# Reshaping a minibinder against a bacterial HMA domain

The target is an HMA domain-containing protein from bacteria.

Target sequence, possibly a single domain of the protein: MVTRVYTVPDVSCQHCVRAITEELRKIAGVQAVEVDLTSKTVRVVTEDGVPEELVRRGIEAAGYSIAA

Starting minibinder: PSVRAITRRLARVIREEDDEDRVDGAAHRFAMQIEAVFRRAGASARQKLQARRAVNRIFARLFELRRQGRGRSERLVEREARRFLREIRRIQNQ

Modelled complex:
Amino acid sequence: MVTRVYTVPDVSCQHCVRAITEELRKIAGVQAVEVDLTSKTVRVVTEDGVPEELVRRGIEAAGYSIAA
Amino acid sequence: PSVRAITRRLARVIREEDDEDRVDGAAHRFAMQIEAVFRRAGASARQKLQARRAVNRIFARLFELRRQGRGRSERLVEREARRFLREIRRIQNQ
Repeated sequence: MVTRVYTVPDVSCQHCVRAITEELRKIAGVQAVEVDLTSKTVRVVTEDGVPEELVRRGIEAAGYSIAA
Repeated sequence: PSVRAITRRLARVIREEDDEDRVDGAAHRFAMQIEAVFRRAGASARQKLQARRAVNRIFARLFELRRQGRGRSERLVEREARRFLREIRRIQNQ
């Protein structure tokens, strides 16, 4: 299992949580998604071998930018 | 319903509703309604993504106004609503 944490400044409400979670759960091997509205972070747990680029693209497909 | 009507309804909820769960529910419905407008219009994938981004930006701004205790300001909330409507019109005309 690999854990990745992204800063996503525009998460602002429970719709954001739902939208990001739905996009990321479409990726095979994603096991858990946690969005924190206070810290503005998305924590993603995946199986080994899931490319980070797929996770990043899922967040961007929901309409959010990832901070460096 | 039109994008203008959908947006006016959200603006009213932001200014008037005290229950955060109801505000979150209204925000979710707003996002789904905007997506439906673009879907029914046969919008391109790029237009749909741009619309999602515009929705996310107005949410960030409106919820920030509420967090600052300024969500009841008709002036500030209507300014964000007009900004959003201009963005959506640009996307629709692509």

All structures and binding effects here are computed predictions, so experiments might tell a different story.

## Around the target's Cys13 and His15

The first mutant changes Phe59 to Leu in the binder's third helix, and this is predicted to strengthen the interaction with the target. Phe59 rests against the target's Cys13 and His15, whereas leucine only grazes these two and the neighbouring Ser12. Lighter contact does not itself explain a gain, but the ring may be somewhat bulky for this spot, and leucine could ease the fit while remaining hydrophobic. Leu59 is kept, and this mutant becomes the reference, the best design so far, against which the next replacement is made and compared.

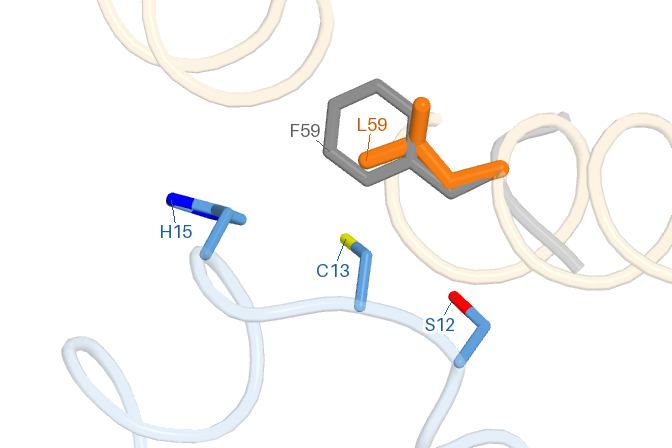
Phe59 to Leu, with the old side chain in gray, the new one in orange, and the target's Ser12, Cys13 and His15 in blue. Only one of the repeated predictions is pictured each time, with dashes for its possible hydrogen bonds; some don't hold up in repeat predictions, and the text doesn't count them.

With Ala27 to Tyr, in the binder's second helix, predicted binding deteriorates sharply relative to the reference. Alanine hardly reaches the target's Cys13, while tyrosine lies against it. An added contact is not necessarily a useful one: the large ring may keep the binder from settling close to this target loop. Ala27 stays.

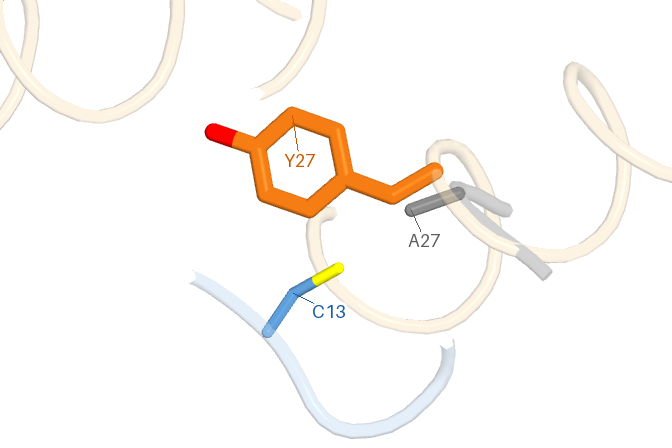
Ala27 to Tyr beside the target's Cys13.

The Ala31 to Gly mutant, one turn further along the same helix, is predicted to bind far worse than the reference. The alanine methyl group sits against the target's His15, and glycine leaves only a trace of that contact. Glycine also makes a helix more flexible, so the replacement may cost both a snug fit and local stability. Ala31 is retained.

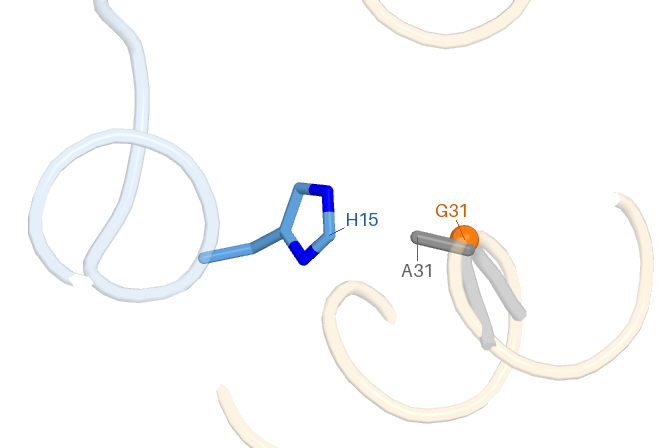
Ala31 to Gly beside the target's His15.

## The target's Glu60 to Tyr64 segment

In the Asn56 to Ser mutant, modelled binding is much weaker than in the reference. From the binder's third helix, Asn56 hydrogen-bonds to the backbone of the target's Ala62 and Gly63, and it both hydrogen-bonds to and leans on the target's Tyr64. The mutant cannot be placed reliably on the target, so its contacts are unknown. An amide can donate and accept several hydrogen bonds at once, a role that the shorter serine probably cannot fill. Asn56 stays.

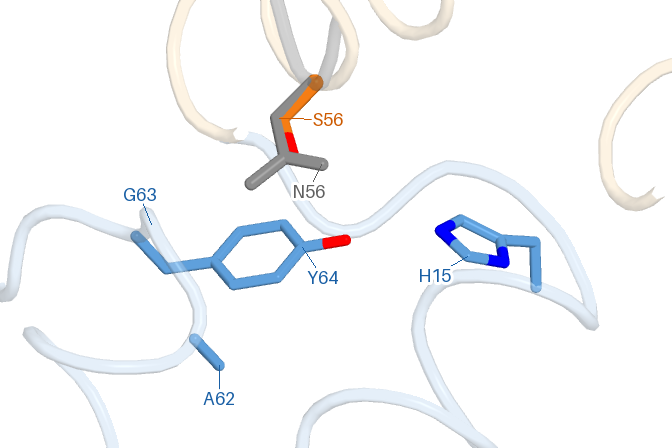
Asn56 to Ser, overlaid on the earlier design's pose, with the target's His15, Ala62, Gly63 and Tyr64.

Changing Leu49 to Tyr, earlier in the third helix, is expected to weaken the interaction greatly. Leucine makes a nonpolar contact with the target's Ala61, which tyrosine trades for a hydrogen bond to the backbone of the target's Glu60. Nearby, the binder's Arg52 gains contact with the target's Ala62 and Gly63, and the binder's Arg53 gains a hydrogen bond to the target's Ser65. These additions may reflect a helix shifting to accommodate the ring, at the expense of a better fit with leucine. The reference keeps Leu49.

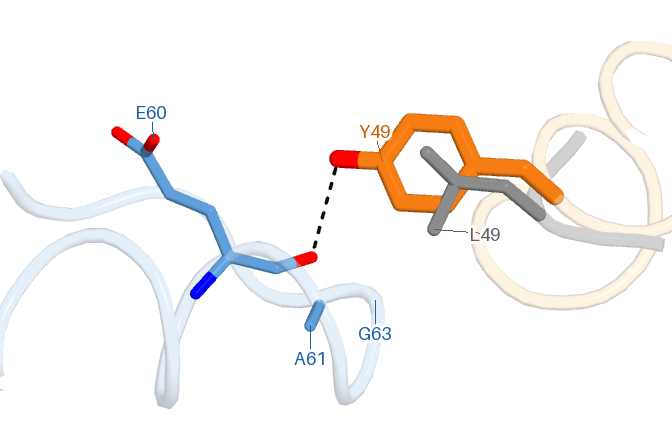
Leu49 to Tyr near the target's Glu60, Ala61 and Gly63.

## The target's Asp10 to Arg18 segment

For Asp24 to Gln, in the binder's second helix, predicted binding declines relative to the reference. Aspartate lies against the target's Gln14. Glutamine preserves that contact, hydrogen-bonds to the backbone of the same residue and also reaches the target's Cys13. The contacts do not explain the decline, although the lost negative charge or the cost of ordering a longer side chain could contribute. Asp24 remains.

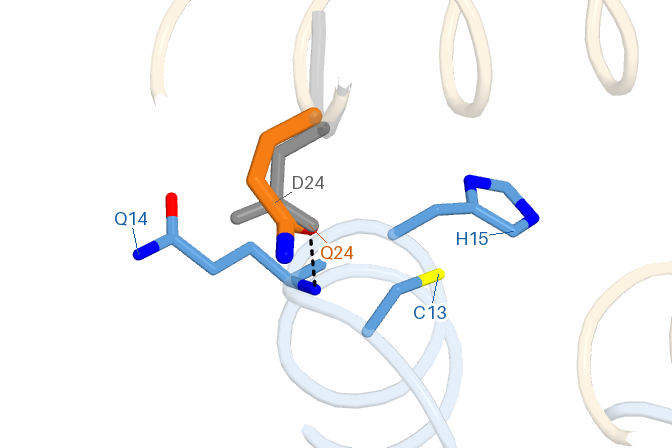
Asp24 to Gln with the target's Cys13, Gln14 and His15.

Set against the reference, the Phe63 to Thr mutant is computed to bind far worse. Phe63, in the third helix, covers Ser12 and Cys13 of the target loop, whereas threonine only brushes Ser12. The binder's His28 also stops resting against the target's His15. The broad ring seems to supply a surface that a small polar residue cannot, and it may steady the neighbouring helix on the target as well. Phe63 stays.

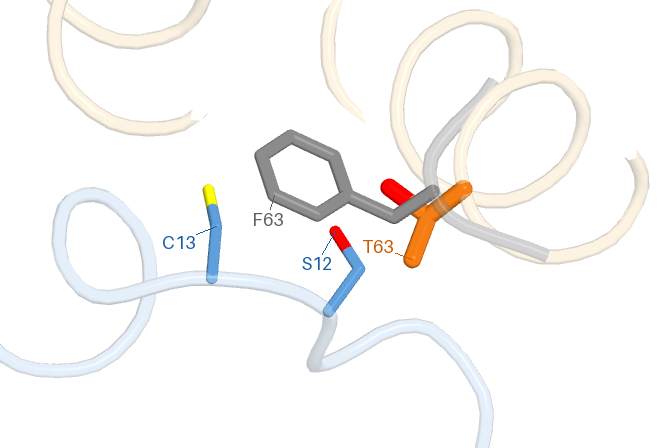
Phe63 to Thr beside the target's Ser12 and Cys13.

In the Arg57 to Lys mutant, the predicted hold on the target is stronger than in the reference. Arginine at this third-helix position has no consistent partner on the target, while lysine lies against the target's Asp10 and forms a salt bridge with it. Both side chains are positive, so the difference is probably geometric, with lysine's compact amino group meeting the carboxylate more readily than arginine's broad tip. The mutant, carrying Leu59 and Lys57, becomes the reference.

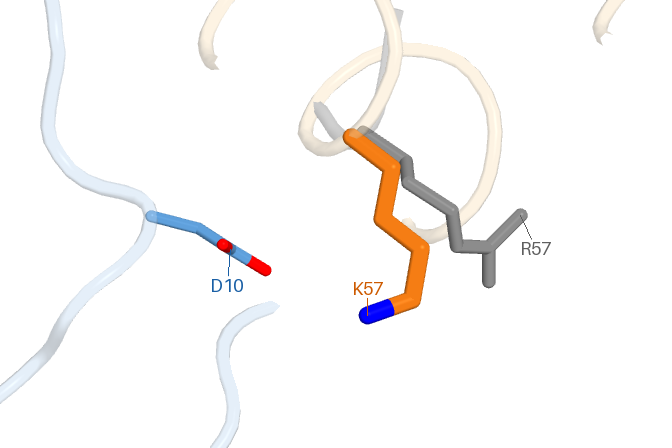
Arg57 to Lys beside the target's Asp10.

The predicted effect of His28 to Phe, in the second helix, is a much weaker interaction. In the reference, His28 hydrogen-bonds to the target's His15 and nestles against both that residue and the target's Arg18. No dependable bound arrangement emerges for the mutant. Phenylalanine offers a ring without the nitrogens that let histidine hydrogen-bond, which suggests that aromatic character alone is insufficient here. His28 is retained.

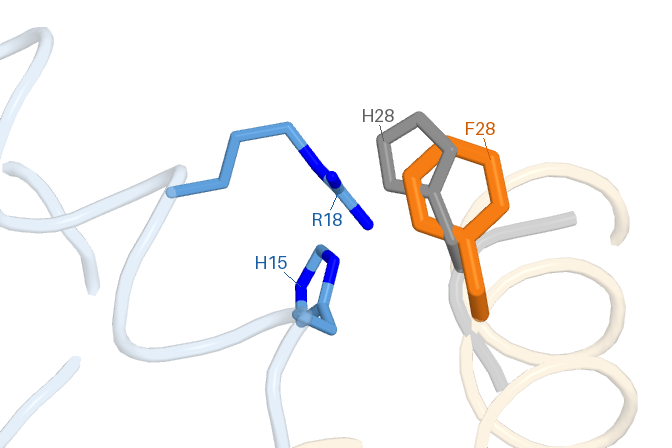
His28 to Phe with the target's His15 and Arg18.

With Leu59 to Val, modelled binding falls steeply relative to the reference. Leucine lightly touches the target's Ser12, Cys13 and His15. Valine keeps the first two but no longer reaches His15, and the binder's Asp24 loses a hydrogen bond that it makes in the current reference to the backbone of the target's Gln14. Smaller is therefore not always better at this position. Leucine may offer a suitable reach between phenylalanine and valine, and valine's branching next to the backbone is also less suited to a helix. Leu59 stays.

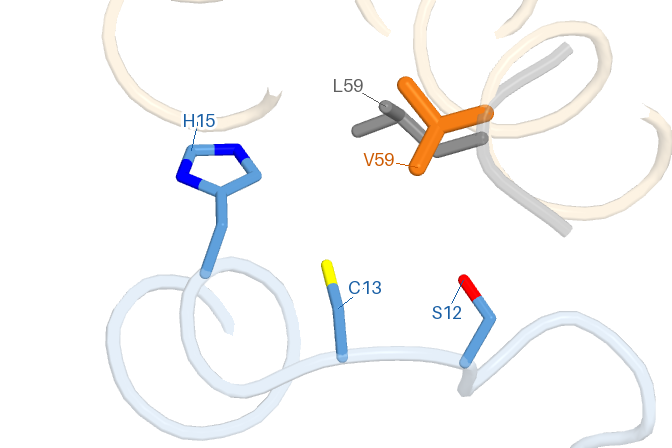
Leu59 to Val with the target's Ser12, Cys13 and His15.

The Ala31 to Ser mutant is judged far worse than the reference in predicted binding. Serine maintains alanine's contact with the target's His15 and adds a hydrogen bond to it, but the binder's Asp24 loses its bond to the backbone of the target's Gln14. A hydroxyl in a close interface must shed water and find room, and the new bond may not repay those costs. Together with the glycine result, this points to a site suited to a plain methyl group, and Ala31 is kept.

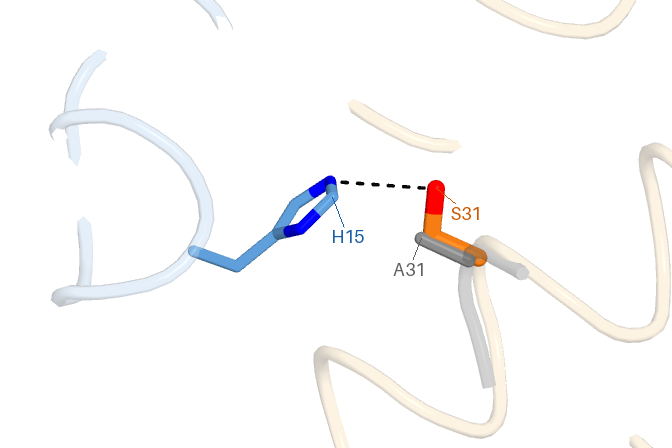
Ala31 to Ser beside the target's His15.

In the His28 to Tyr mutant, binding is expected to be much weaker than in the reference. Tyrosine still lies against the target's Arg18 but gives up both the hydrogen bond and the packing with the target's His15. The binder also loses the bond from its Asp24 to the target's Gln14 backbone and the contact of its Phe63 with the target's Ser12. Tyrosine can hydrogen-bond, but its hydroxyl probably projects too far to stand in for a histidine nitrogen. His28 stays.

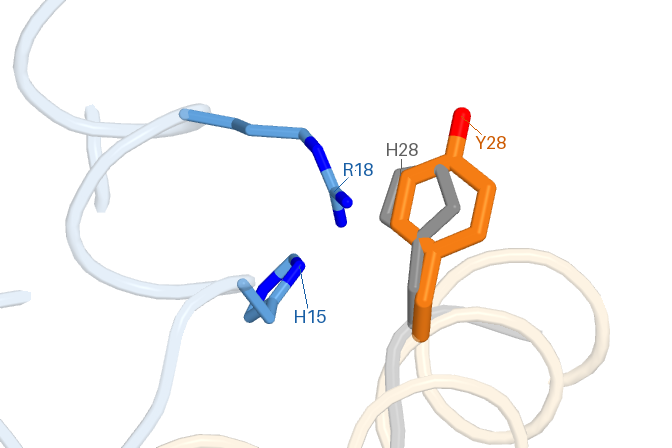
His28 to Tyr with the target's His15 and Arg18.

Changing Phe63 to Ser greatly weakens the modelled interaction. Serine hydrogen-bonds to the backbone of the target's Ser12, in place of the ring's packing across Ser12 and Cys13. The binder's Leu59 now sits more firmly on the target's His15, but the binder's His28 loses its packing and hydrogen bond there, and its Asp24 loses the bond to the target's Gln14 backbone. As with threonine, removing the ring appears to unsettle the surrounding interface. Phe63 is retained.

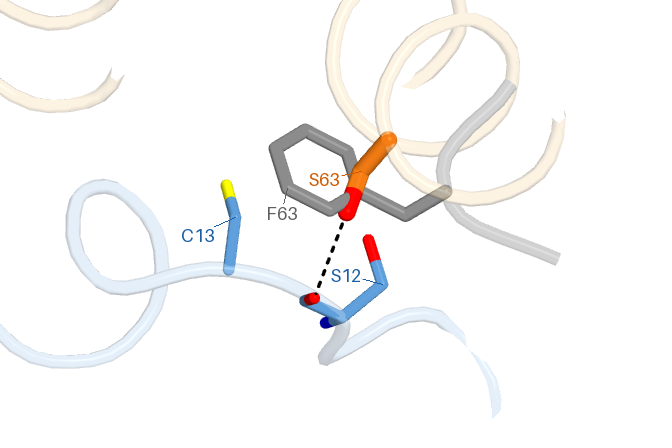
Phe63 to Ser beside the target's Ser12 and Cys13.

## Across the binder's second and third helices

For Arg52 to Val, in the third helix, computed binding worsens relative to the reference. Arginine links two parts of the target, forming a salt bridge with Glu23 and a hydrogen bond to the backbone of Ala61. Valine merely skims the target's Ala62 and Gly63, and the binder's Leu49 loses contact with the target's Ala61. The likely cause is that valine lacks the length, charge and hydrogen-bond donors to span this gap. Arg52 stays.

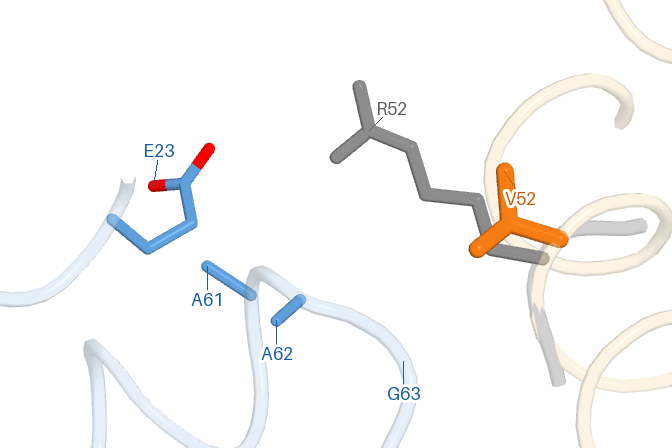
Arg52 to Val with the target's Glu23, Ala61, Ala62 and Gly63.

Compared with the reference, the His28 to Trp mutant is predicted to bind far worse. Its position on the target is too uncertain to show what becomes of histidine's contacts with the target's His15 and Arg18. Tryptophan has a ring nitrogen that can donate a hydrogen bond, but on a much larger frame. Since phenylalanine and tyrosine also fare poorly, the site seems to need histidine's combination of compactness and polarity. His28 remains.

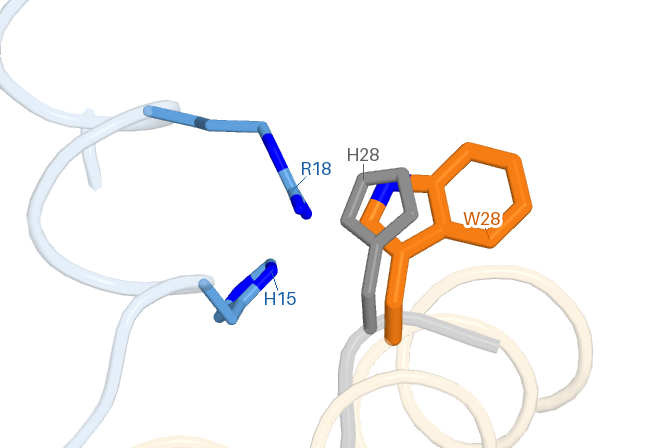
His28 to Trp with the target's His15 and Arg18.

When Ala27 to Tyr is made again, now alongside Lys57, predicted binding is much weaker than in the reference. Tyrosine once more turns a faint touch on the target's Cys13 into full contact. Meanwhile the binder's His28 stops packing against the target's His15, and the target's Asp10 loses both its salt bridge with the binder's Lys57 and its contact with the binder's Ala60. This supports the idea that bulk here pushes other parts of the interface apart. Ala27 stays.

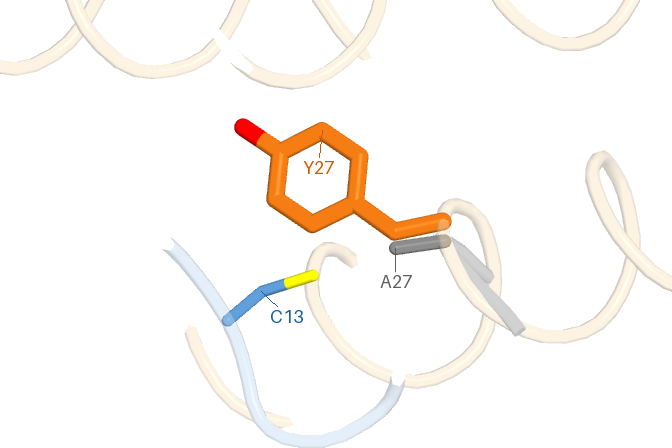
Ala27 to Tyr next to the target's Cys13.

The next mutant pairs Lys48 to Ile with Arg53 to Lys, both in the third helix, and together they are predicted to strengthen the interaction. Neither lysine nor isoleucine at position 48 makes lasting contact with the target, and Lys53 lies against the target's Gly63 just as Arg53 does. The contacts thus leave the gain unexplained, and neither replacement can take the credit because neither is tested alone. Both are carried into the new reference.

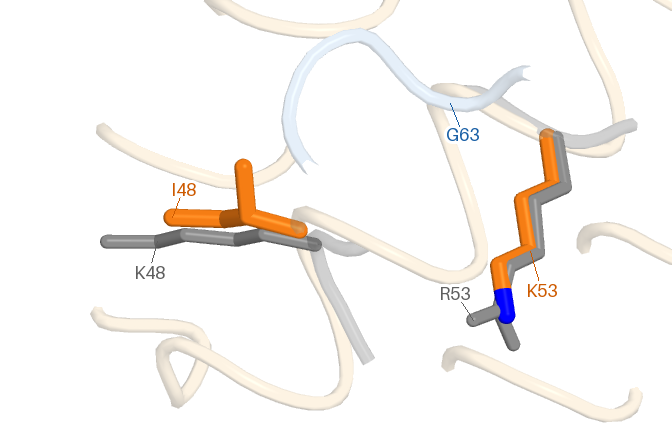
Lys48 to Ile and Arg53 to Lys, with the target's Gly63.

With Asn56 to Val, expected binding drops far below that of the reference, and the mutant has no trustworthy placement on the target. Valine is close to asparagine in size, but its side chain cannot make the hydrogen bonds to the target's Tyr64 or to the backbone of its Ala62 and Gly63. Those polar groups would presumably be left without a partner on the binder. Asn56 is kept.

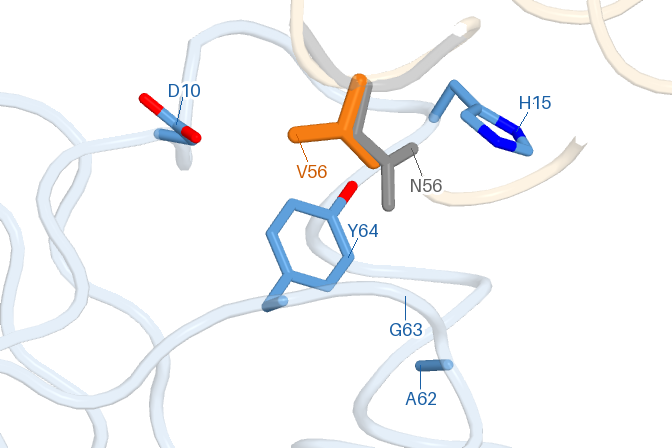
Asn56 to Val, superimposed on the earlier design's pose, with the target's Asp10, His15, Ala62, Gly63 and Tyr64.

The Asn56 to Trp mutant is computed to bind far worse than the reference. Again the modelled complex is too uncertain for new contacts to be read from it. A bulky indole is unlikely to reproduce the amide's bonds to the target's Ala62, Gly63 and Tyr64. With a small polar, a branched nonpolar and a large aromatic replacement all disfavored, asparagine's particular hydrogen-bonding geometry appears to be what matters. Asn56 stays.

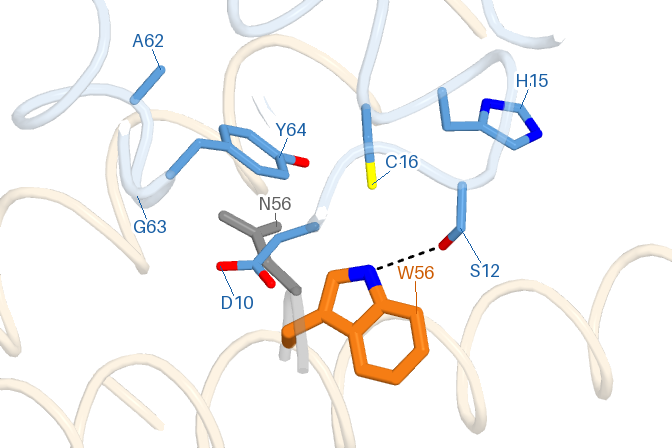
Asn56 to Trp with the target's Asp10, Ser12, His15, Cys16, Ala62, Gly63 and Tyr64.

## The interface as a whole

The best design overall combines Lys48 to Ile, Arg53 to Lys, Arg57 to Lys and Phe59 to Leu. It is predicted to bind far better than the starting minibinder, and its interface is modelled with confidence.

Final sequence: PSVRAITRRLARVIREEDDEDRVDGAAHRFAMQIEAVFRRAGASARQILQARKAVNKILARLFELRRQGRGRSERLVEREARRFLREIRRIQNQ

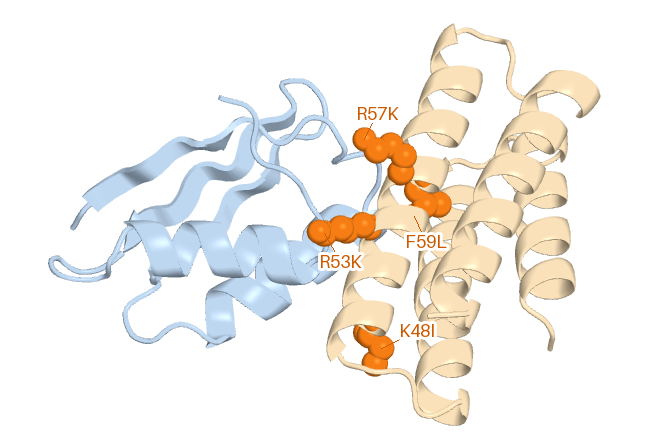
The final complex, with the target in pale blue, the binder in pale orange and the side chains that differ from the start as orange spheres.

For this target, the predictions favor two compact polar anchors on the binder. His28 hydrogen-bonds to and packs against the target's His15 and Arg18, while Asn56 bonds to the target's Tyr64 and the backbone of its Ala62 and Gly63. Positive side chains are favored where they reach an acidic partner, with Arg52 meeting the target's Glu23 and Lys57 meeting its Asp10. At binder position 24, aspartate is preferred to glutamine against the target's Gln14.

The favored nonpolar side chains are closely matched in size to their sites. On the binder, that means the broad ring of Phe63 over the target's Ser12 and Cys13, Leu49 against the target's Ala61, a medium-sized leucine at position 59, and alanines at positions 27 and 31, close to the target's Cys13 and His15. The binder's Ile48 and Lys53 are favored as a pair, for reasons the contacts do not reveal.

The predictions argue against tyrosine at binder positions 27 and 49, larger aromatic rings at 28, glycine or serine at 31, valine at 52 or 59, small polar residues at 63, and giving up the amide at 56. They also caution against valuing a new hydrogen bond for its own sake, since the mutants that gain one at positions 24, 31, 49 and 63 are all predicted to bind less well.